Reading a nanobody interface with DNA polymerase beta

The target is a Chromatiaceae protein annotated as DNA polymerase beta, possibly just one domain of it.

Target sequence: MQPTADNTRPPFDFSKLKARWAREQAETSAESSRLRDQVSREVPPILRRYGVGRAYLFGSIAEGRAHARSDVDLLVMDVPAAIYWDLRHDLEQALGRPLDLLTQDDDPVLVGKIIARGELIDGPHP

The site joins a helical patch, including Ala81, Ala82, Tyr84, Trp85 and Arg88, to a strand and loop running from Leu99 to Asp106. The binder is a nanobody, numbered sequentially along its chain.

Starting design: QVQLQESGGGLVQAGGSLRLSCAASGSTSGIRIMGWYRQAPGKQREFVAISKRDKEYYAGSVKGRFTISRDNAKNTVYLQMNSLEPEDTAVYYCNVDRRSGGYWGQGTQVTVSA

Structure prediction before any mutation:
């Protein structure tokens, strides 16, 4: 007895799926560029007001994979504890979005990775 | 989202003590920094203390009199305030940081009478 197979189904058409992925990637790259530009414009003047050290952008914005609701991920060096909350507040107000703010006192392994891979946005090149 | 609930404020005589508490609830995984600010009437808000990793940091005006501590299992931060002075009168705000954002409490009033 021969089994019957339903071979009237068309193969899955990956062209629409590939087109959607390409649009999503372009949107993510454009959003990342817009956010990077905002960070580069708005963050350095605030850091200079506080007299703090080098700053690095990391995470999804730096890697080009940010979306509209992505956090801003910053490492700022030489931040005294006394100014941390004021600095964080002013940066969040200027950026208009959640901020993940790390300093020299965070996990040294993570800080080292950010310095090696992150995008320097203020301060002298190490 | 993180919700913060402060307690322990009140009226105390100079030289007295109070203990503030702030419990975090909601999406509390990944809280790294917990701390306290204060704001007296007509003044800018002022750093008081933070607990970050294994370190505590204090404003110079409170060092030696105030002690910050935290219970990570309860996501609660405390501020033990000893030798209170009238200049300590303020609204005290709890603040916490997660990797994805910072959160503030509504504040608790501390009033130190001469």
């Amino acid at each position: 007895m021969q089994p019957t197979a339903d071979n009237t189904r068309p193969p899955f058409d990956f062209s629409k799926l590939k087109a959607r992925w390409a649009r999503e990637q372009a949107e993510t790259s454009a959003e990342s560029s817009r956010l990077r530009d905002q960070v580069s414009r708005e963050v350095p003047p605030i850091l200079r007001r506080y007299g703090v050290g080098r700053a690095y952008l990391f995470g999804s914005i730096a890697e080009g994979r940010a979306h509209a609701r992505s956090d801003v991920d910053l490492l700022v060096m030489d931040v005294p504890a006394a100014i941390y909350w004021d600095l964080r507040h002013d940066l969040e107000q200027a950026l208009g979005r959640p901020l993940d703010l790390l300093t020299q006192d965070d996990d040294p392994v993570l800080v080292g990775k950010i310095i090696a891979r992150g995008e320097l946005i203020d301060g002298p090149h190490p | 989202q993180v919700q913060l609930q402060e307690s322990g404020g009140g009226l105390v005589q100079a030289g007295g003590s109070l203990r503030l508490s702030c419990a975090a609830s909601g999406s509390t995984s990944g809280i790294r920094i917990m701390g306290w600010y204060r704001q007296a009437p007509g003044k800018q808000r002022e750093f008081v203390a933070i607990s970050k990793r294994d370190k505590e940091y204090y404003a110079g005006s409170v060092k030696g009199r105030f002690t910050i501590s935290r219970d990570n299992a309860k996501n609660t931060v405390y501020l033990q305030m000893n030798s209170l002075e009238p200049e300590d009168t303020a609204v005290y705000y709890c603040n916490v940081d997660r990797r994805s954002g910072g959160y503030w409490g509504q504040g608790t009033q501390v009033t130190v009478s001469a």

All structures and outcomes here are predictions, with no experimental measurements behind them. Each step is compared with the parent, the best design so far, and only improvements are carried forward.

Problem. The binder's Ser100, in CDR3, grazes target Asp71 and Pro98. Should S100M be considered a gain-of-binding variant?

Solution. No, predicted binding is neutral. Methionine packs against target Asp71 and Asp100, but a greasy chain probably gains little from charged neighbours.

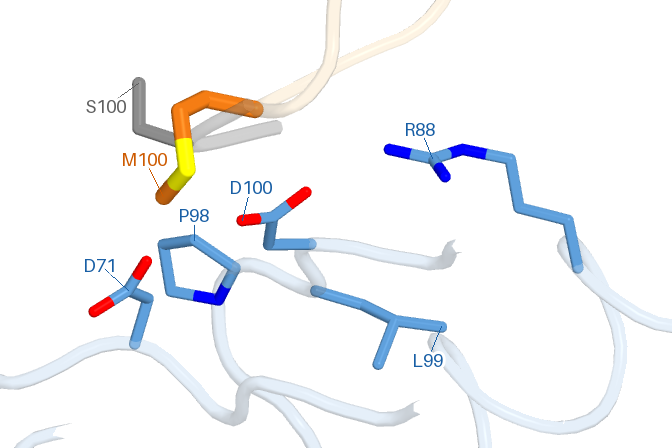
S100M near target Asp71, Pro98 and Asp100, with the old side chain gray, the new one orange and target residues blue. Here and below, any dashes link polar atoms that lie close in one sampled model; the text goes by what most predictions agree on, which may be fewer bonds.

Problem. Tyr57, in the binder's CDR2, rests against target Ala81 and hydrogen-bonds to Asp105. What would you expect from Y57L?

Solution. Expect weaker binding, likely. No reliable pose emerges. Leucine cannot supply the hydrogen bond, which may be why.

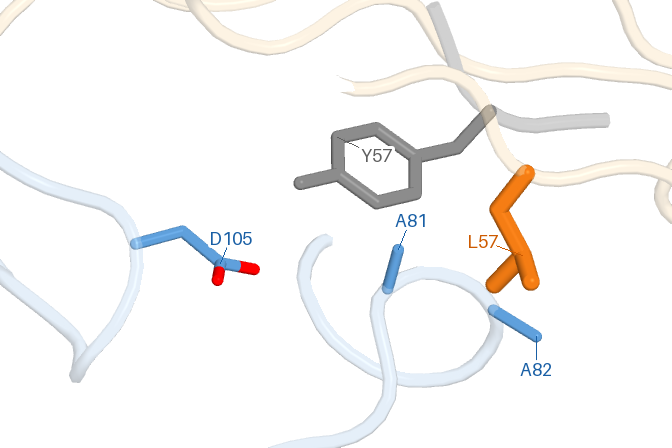
Y57L with target Ala81, Ala82 and Asp105.

Problem. Arg32, in the binder's CDR1, forms salt bridges with target Asp100 and Asp106. Does R32N weaken binding?

Solution. Yes, it is predicted to, and the binder's placement becomes uncertain. Short, neutral asparagine presumably cannot serve both carboxylates.

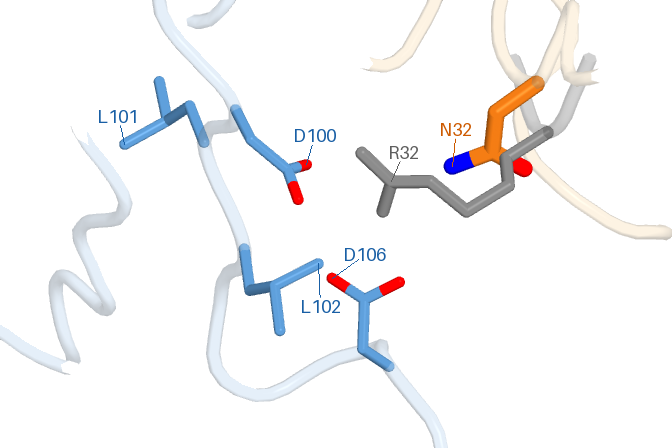
R32N with target Asp100 and Asp106.

Problem. Y57L again removes the tyrosine facing target Ala81 and Asp105, while R99H replaces a CDR3 arginine that brushes target Asp71, Leu99 and Asp100. Is binding tightened or loosened?

Solution. Loosened, by the look of the prediction, with no dependable pose. Y57L alone does the same, so we learn little about His99.

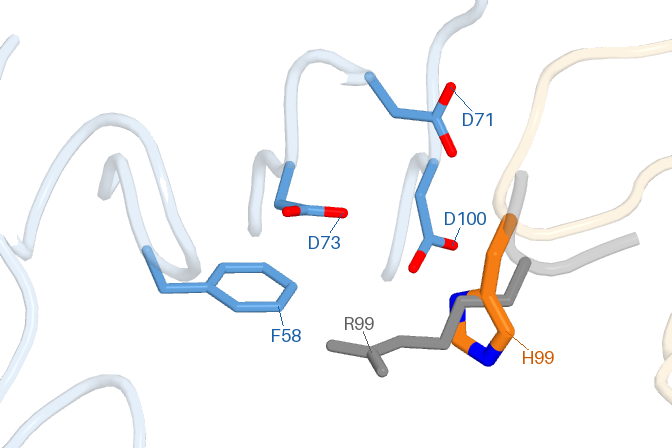
R99H overlaid on the parent's pose, near target Asp71 and Asp100.

Problem. The binder's Ile50, in CDR2, only skims target Ala81 and Trp85. Is I50L a gain-of-binding variant?

Solution. Yes, it gains predicted binding and becomes the parent. Leucine settles against Ala81. Moving the branch point outward probably lets the same nonpolar bulk meet that small methyl group more snugly.

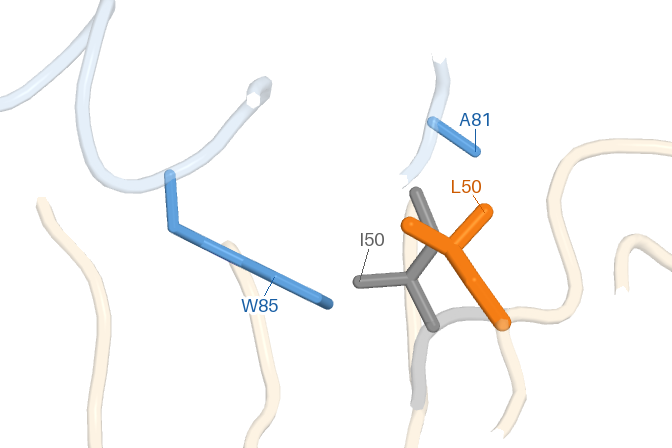
I50L with target Ala81 and Trp85.

Problem. In CDR2, Lys52 hydrogen-bonds to target Thr103, lies against Asp105 and pairs with Asp106. Glu56 has no steady contact, and Tyr57 meets Ala81 and Asp105. What would you expect from K52W, E56L and Y57H together?

Solution. Expect much weaker binding, probably. The complex cannot be placed with confidence. Losing lysine's salt bridge is a candidate cause, but this step cannot separate the substitutions.

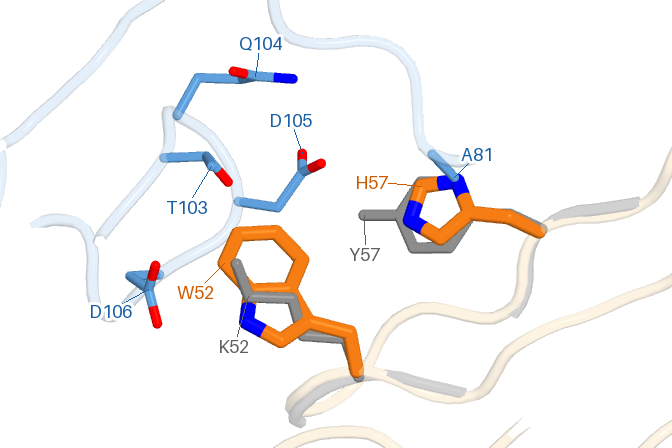
K52W and Y57H overlaid on the parent's pose, near target Ala81, Thr103, Asp105 and Asp106.

Problem. With Leu50 in place, the binder's Tyr57 touches target Ala81 and Asp105, still hydrogen-bonding to the latter. Does Y57L weaken binding here?

Solution. Yes, predicted binding falls sharply, and no trustworthy pose remains. Leu50's packing apparently cannot compensate for leaving Asp105 without this donor.

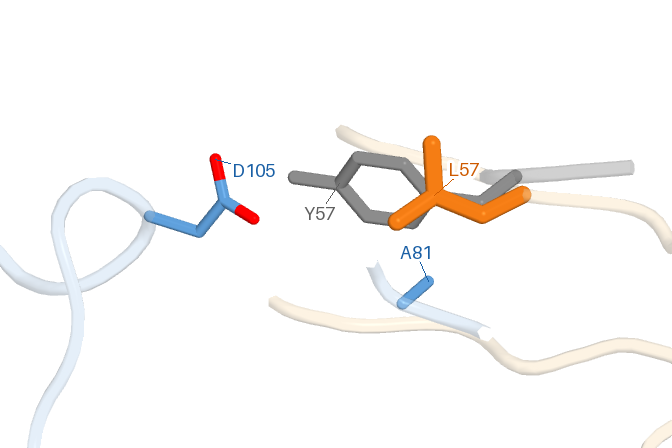
Y57L with target Ala81 and Asp105.

Problem. The binder's Lys52 engages target Thr103, Asp105 and Asp106, and neighbouring Arg53 leans on Asp106 and Asp107. With K52W and R53G, is binding tightened or loosened?

Solution. Greatly loosened in the prediction, with no settled pose. Two positive charges vanish beside an acidic loop, which may be too much for this parent.

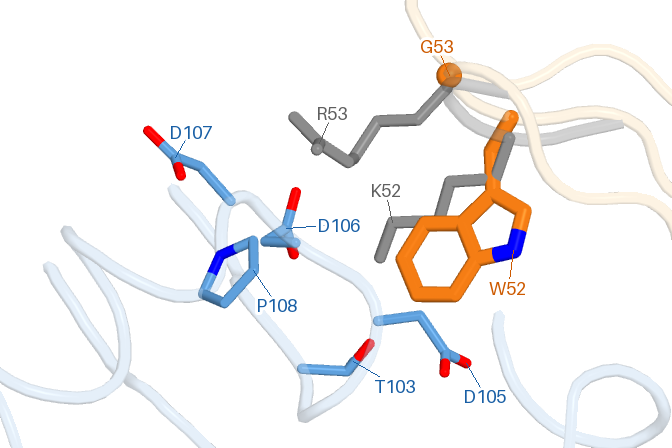
K52W and R53G overlaid on the parent's pose, near target Asp105, Asp106 and Asp107.

Problem. The binder's Asp97, in CDR3, hydrogen-bonds to target Tyr84, contacts Trp85 and pairs with Arg88, while Lys52 holds the acidic loop. Do K52W and D97L make a gain-of-binding variant?

Solution. No, it loses much of its predicted binding, and its pose is unresolved. Each substitution removes a salt bridge, but we cannot apportion the loss.

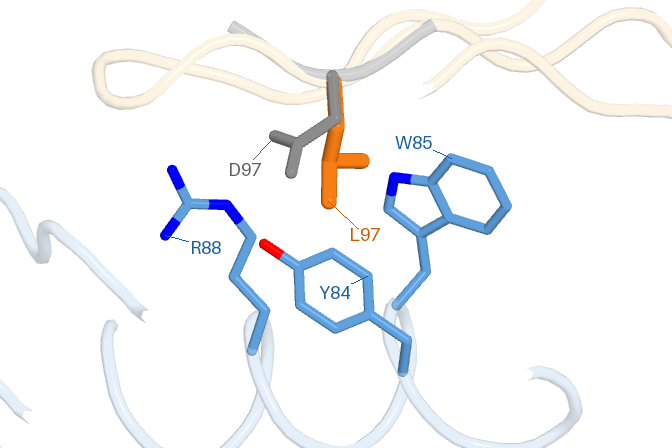
D97L overlaid on the parent's pose, near target Tyr84, Trp85 and Arg88.

Problem. Now take K52W alone, replacing the binder lysine that meets target Thr103, Asp105 and Asp106. What would you expect?

Solution. Expect far weaker binding, likely, again without a credible pose. In this parent, tryptophan apparently cannot make up for lysine's polar contacts. That could account for the losses of all the K52W combinations so far.

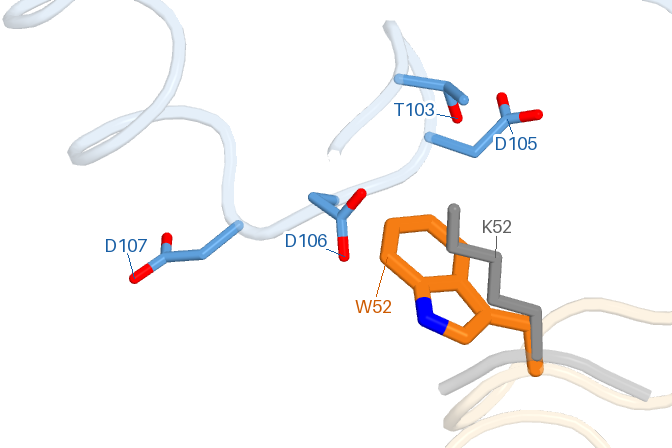
K52W overlaid on the parent's pose, near target Thr103, Asp105 and Asp106.

Problem. The binder's Glu56 has no lasting target contact, and Tyr57 meets Ala81 and Asp105. Do E56L and Y57H weaken binding?

Solution. No, they strengthen predicted binding, and both enter the parent. His57 keeps the Ala81 packing and the Asp105 hydrogen bond, as a polar ring can. Leu56 stays off the target, while binder Lys55 gains a salt bridge to Asp105. Removing a negative charge near the acidic loop may help, though neither substitution is tested alone.

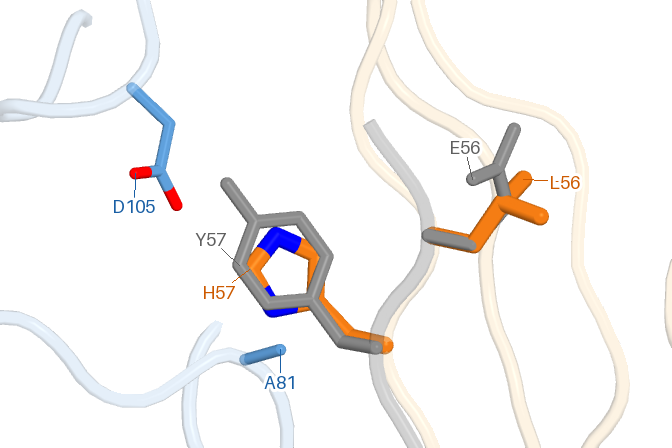
Y57H and E56L with target Ala81 and Asp105.

Problem. In CDR3, Val96 grazes target Trp85, Asp97 engages Tyr84, Trp85 and Arg88, and Tyr103 has no steady contact. With V96F, D97Y and Y103W, is binding tightened or loosened?

Solution. Loosened considerably, the prediction suggests. Tyr97 hydrogen-bonds to Trp85 and lies against Arg88, but its Tyr84 contacts and salt bridge are gone. Phe96 and Trp103 find no steady partner, and binder Lys52 stops packing against Asp105. The added bulk may shift the binder, with no single culprit identifiable.

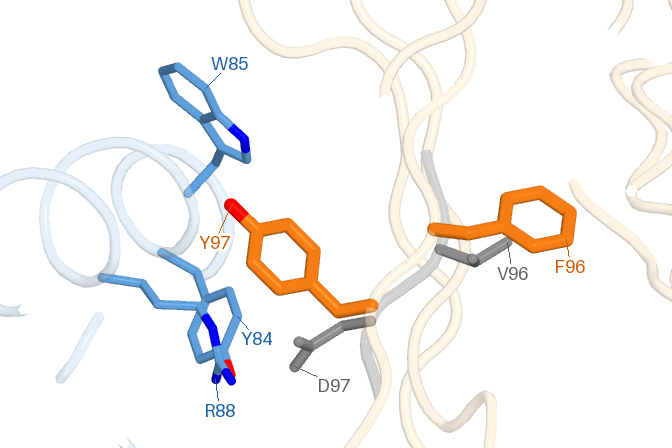
D97Y and V96F with target Tyr84, Trp85 and Arg88.

Problem. The binder's Lys52 meets target Thr103, Asp105 and Asp106, Asp97 meets Tyr84, Trp85 and Arg88, and CDR3's Gly101 brushes Trp85 and Arg88. Do K52W, D97L and G101S make a gain-of-binding variant?

Solution. Yes, it gains predicted binding and becomes the parent. Trp52 spans Tyr84, Thr103, Asp105 and Asp106, hydrogen-bonding to the last. Leu97 rests on Tyr84 and Trp85, while Ser101 only grazes Arg88. Binder Arg32 gains packing on Leu102 and no longer sits close to the like-charged Arg88.

Nonpolar packing plausibly replaces the lost salt bridges. Yet K52W with D97L fares badly on the earlier parent, as does K52W with Leu56 and His57. The benefit seems to belong to the combination, and the contacts do not fully explain why.

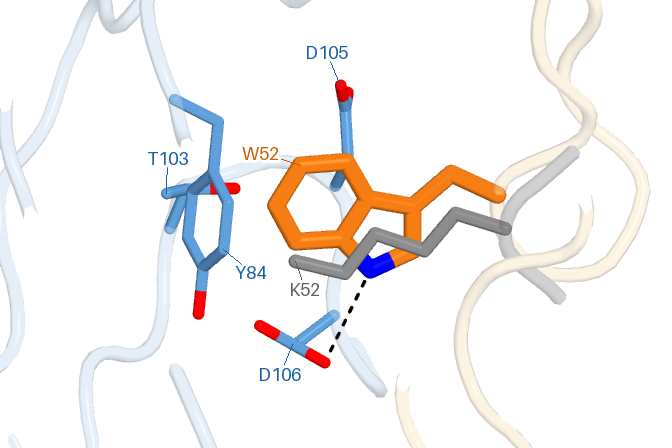
K52W with target Tyr84, Thr103, Asp105 and Asp106.

Problem. The binder's Arg53 lies against target Asp106 and Asp107, while Arg98 in CDR3 has no steady partner. What would you expect from R53G with R98W?

Solution. Expect roughly unchanged binding. Neither new residue holds a target contact. Arg53 may be dispensable here, unless the two effects cancel.

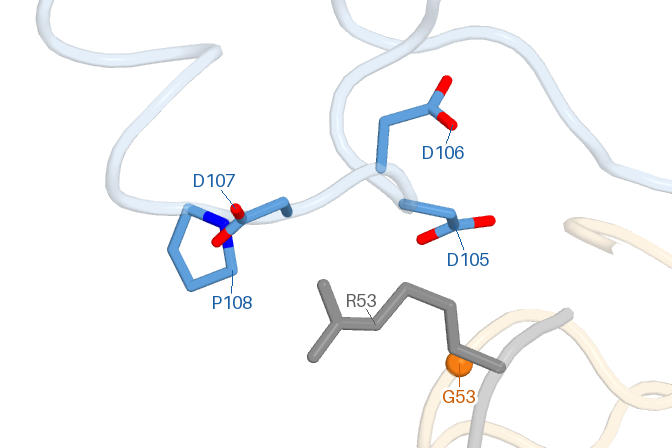
R53G with target Asp106 and Asp107.

Problem. R53G again removes the contacts with target Asp106 and Asp107, now alongside D54E at a CDR2 position with no steady contact. Does this pair weaken binding?

Solution. No, it strengthens predicted binding, and both are kept. Neither Gly53 nor Glu54 steadily touches the target, so contacts offer no explanation. Glycine might let the loop turn more easily, but that is conjecture.

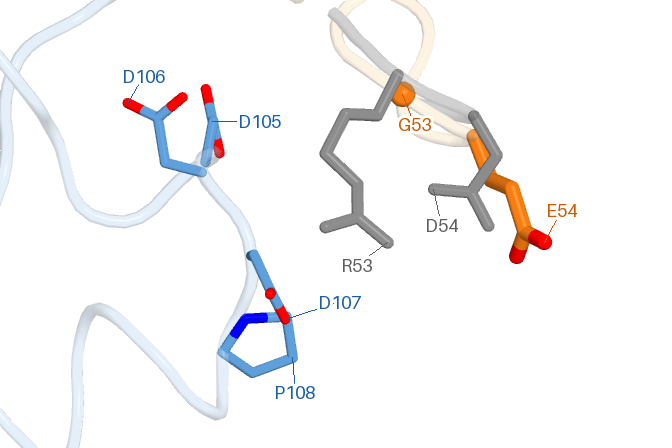
R53G and D54E near target Asp105, Asp106 and Asp107.

Problem. The binder's Leu97 packs against target Tyr84 and Trp85. With L97V, is binding tightened or loosened?

Solution. Much loosened, by the look of the model. Valine only skims Tyr84 and Arg88, and binder Asn95 loses its hold on Trp85. New hydrogen bonds from binder Arg32 to Tyr84 and Ser100 to Asp71 do not compensate. Valine is probably too short to cover both rings.

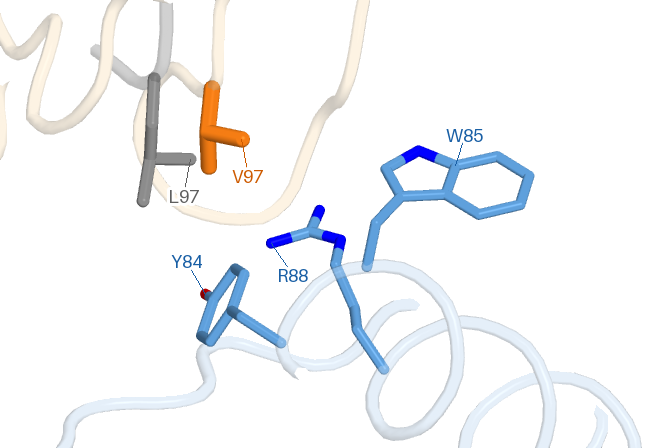
L97V with target Tyr84, Trp85 and Arg88.

The best design therefore carries I50L, K52W, R53G, D54E, E56L, Y57H, D97L and G101S. Its predicted binding is far better than the starting design's, with a confidently modelled interface.

Final design: QVQLQESGGGLVQAGGSLRLSCAASGSTSGIRIMGWYRQAPGKQREFVALSWGEKLHYAGSVKGRFTISRDNAKNTVYLQMNSLEPEDTAVYYCNVLRRSSGYWGQGTQVTVSA

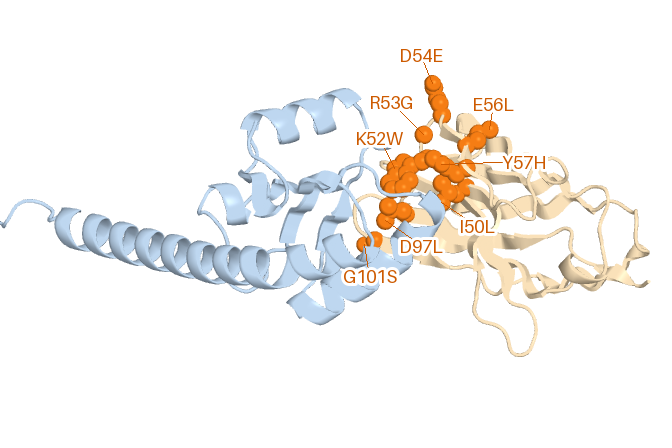
The final complex, with the target pale blue, the binder pale orange and the changed side chains as orange spheres.

What does this target want? On the helical patch, the predictions favor fitted, largely nonpolar packing: binder Leu50 on Ala81, Phe47 on Ala82, and Leu97 across Tyr84 and Trp85. Binder Tyr37 and Trp104 also meet Trp85, and Asn95 hydrogen-bonds to it.

Along the acidic strand and loop, they favor positive charges and hydrogen-bond donors: binder Arg32 bridging Asp100 and Asp106, with Lys55 and a polar ring at 57 holding Asp105. Trp52 links the two regions, but is favored only alongside the accompanying changes in CDR2 and CDR3. Without them, lysine does better.

The predictions argue against asparagine at binder position 32, leucine at 57, valine at 97 and loading CDR3 with several large aromatics at once.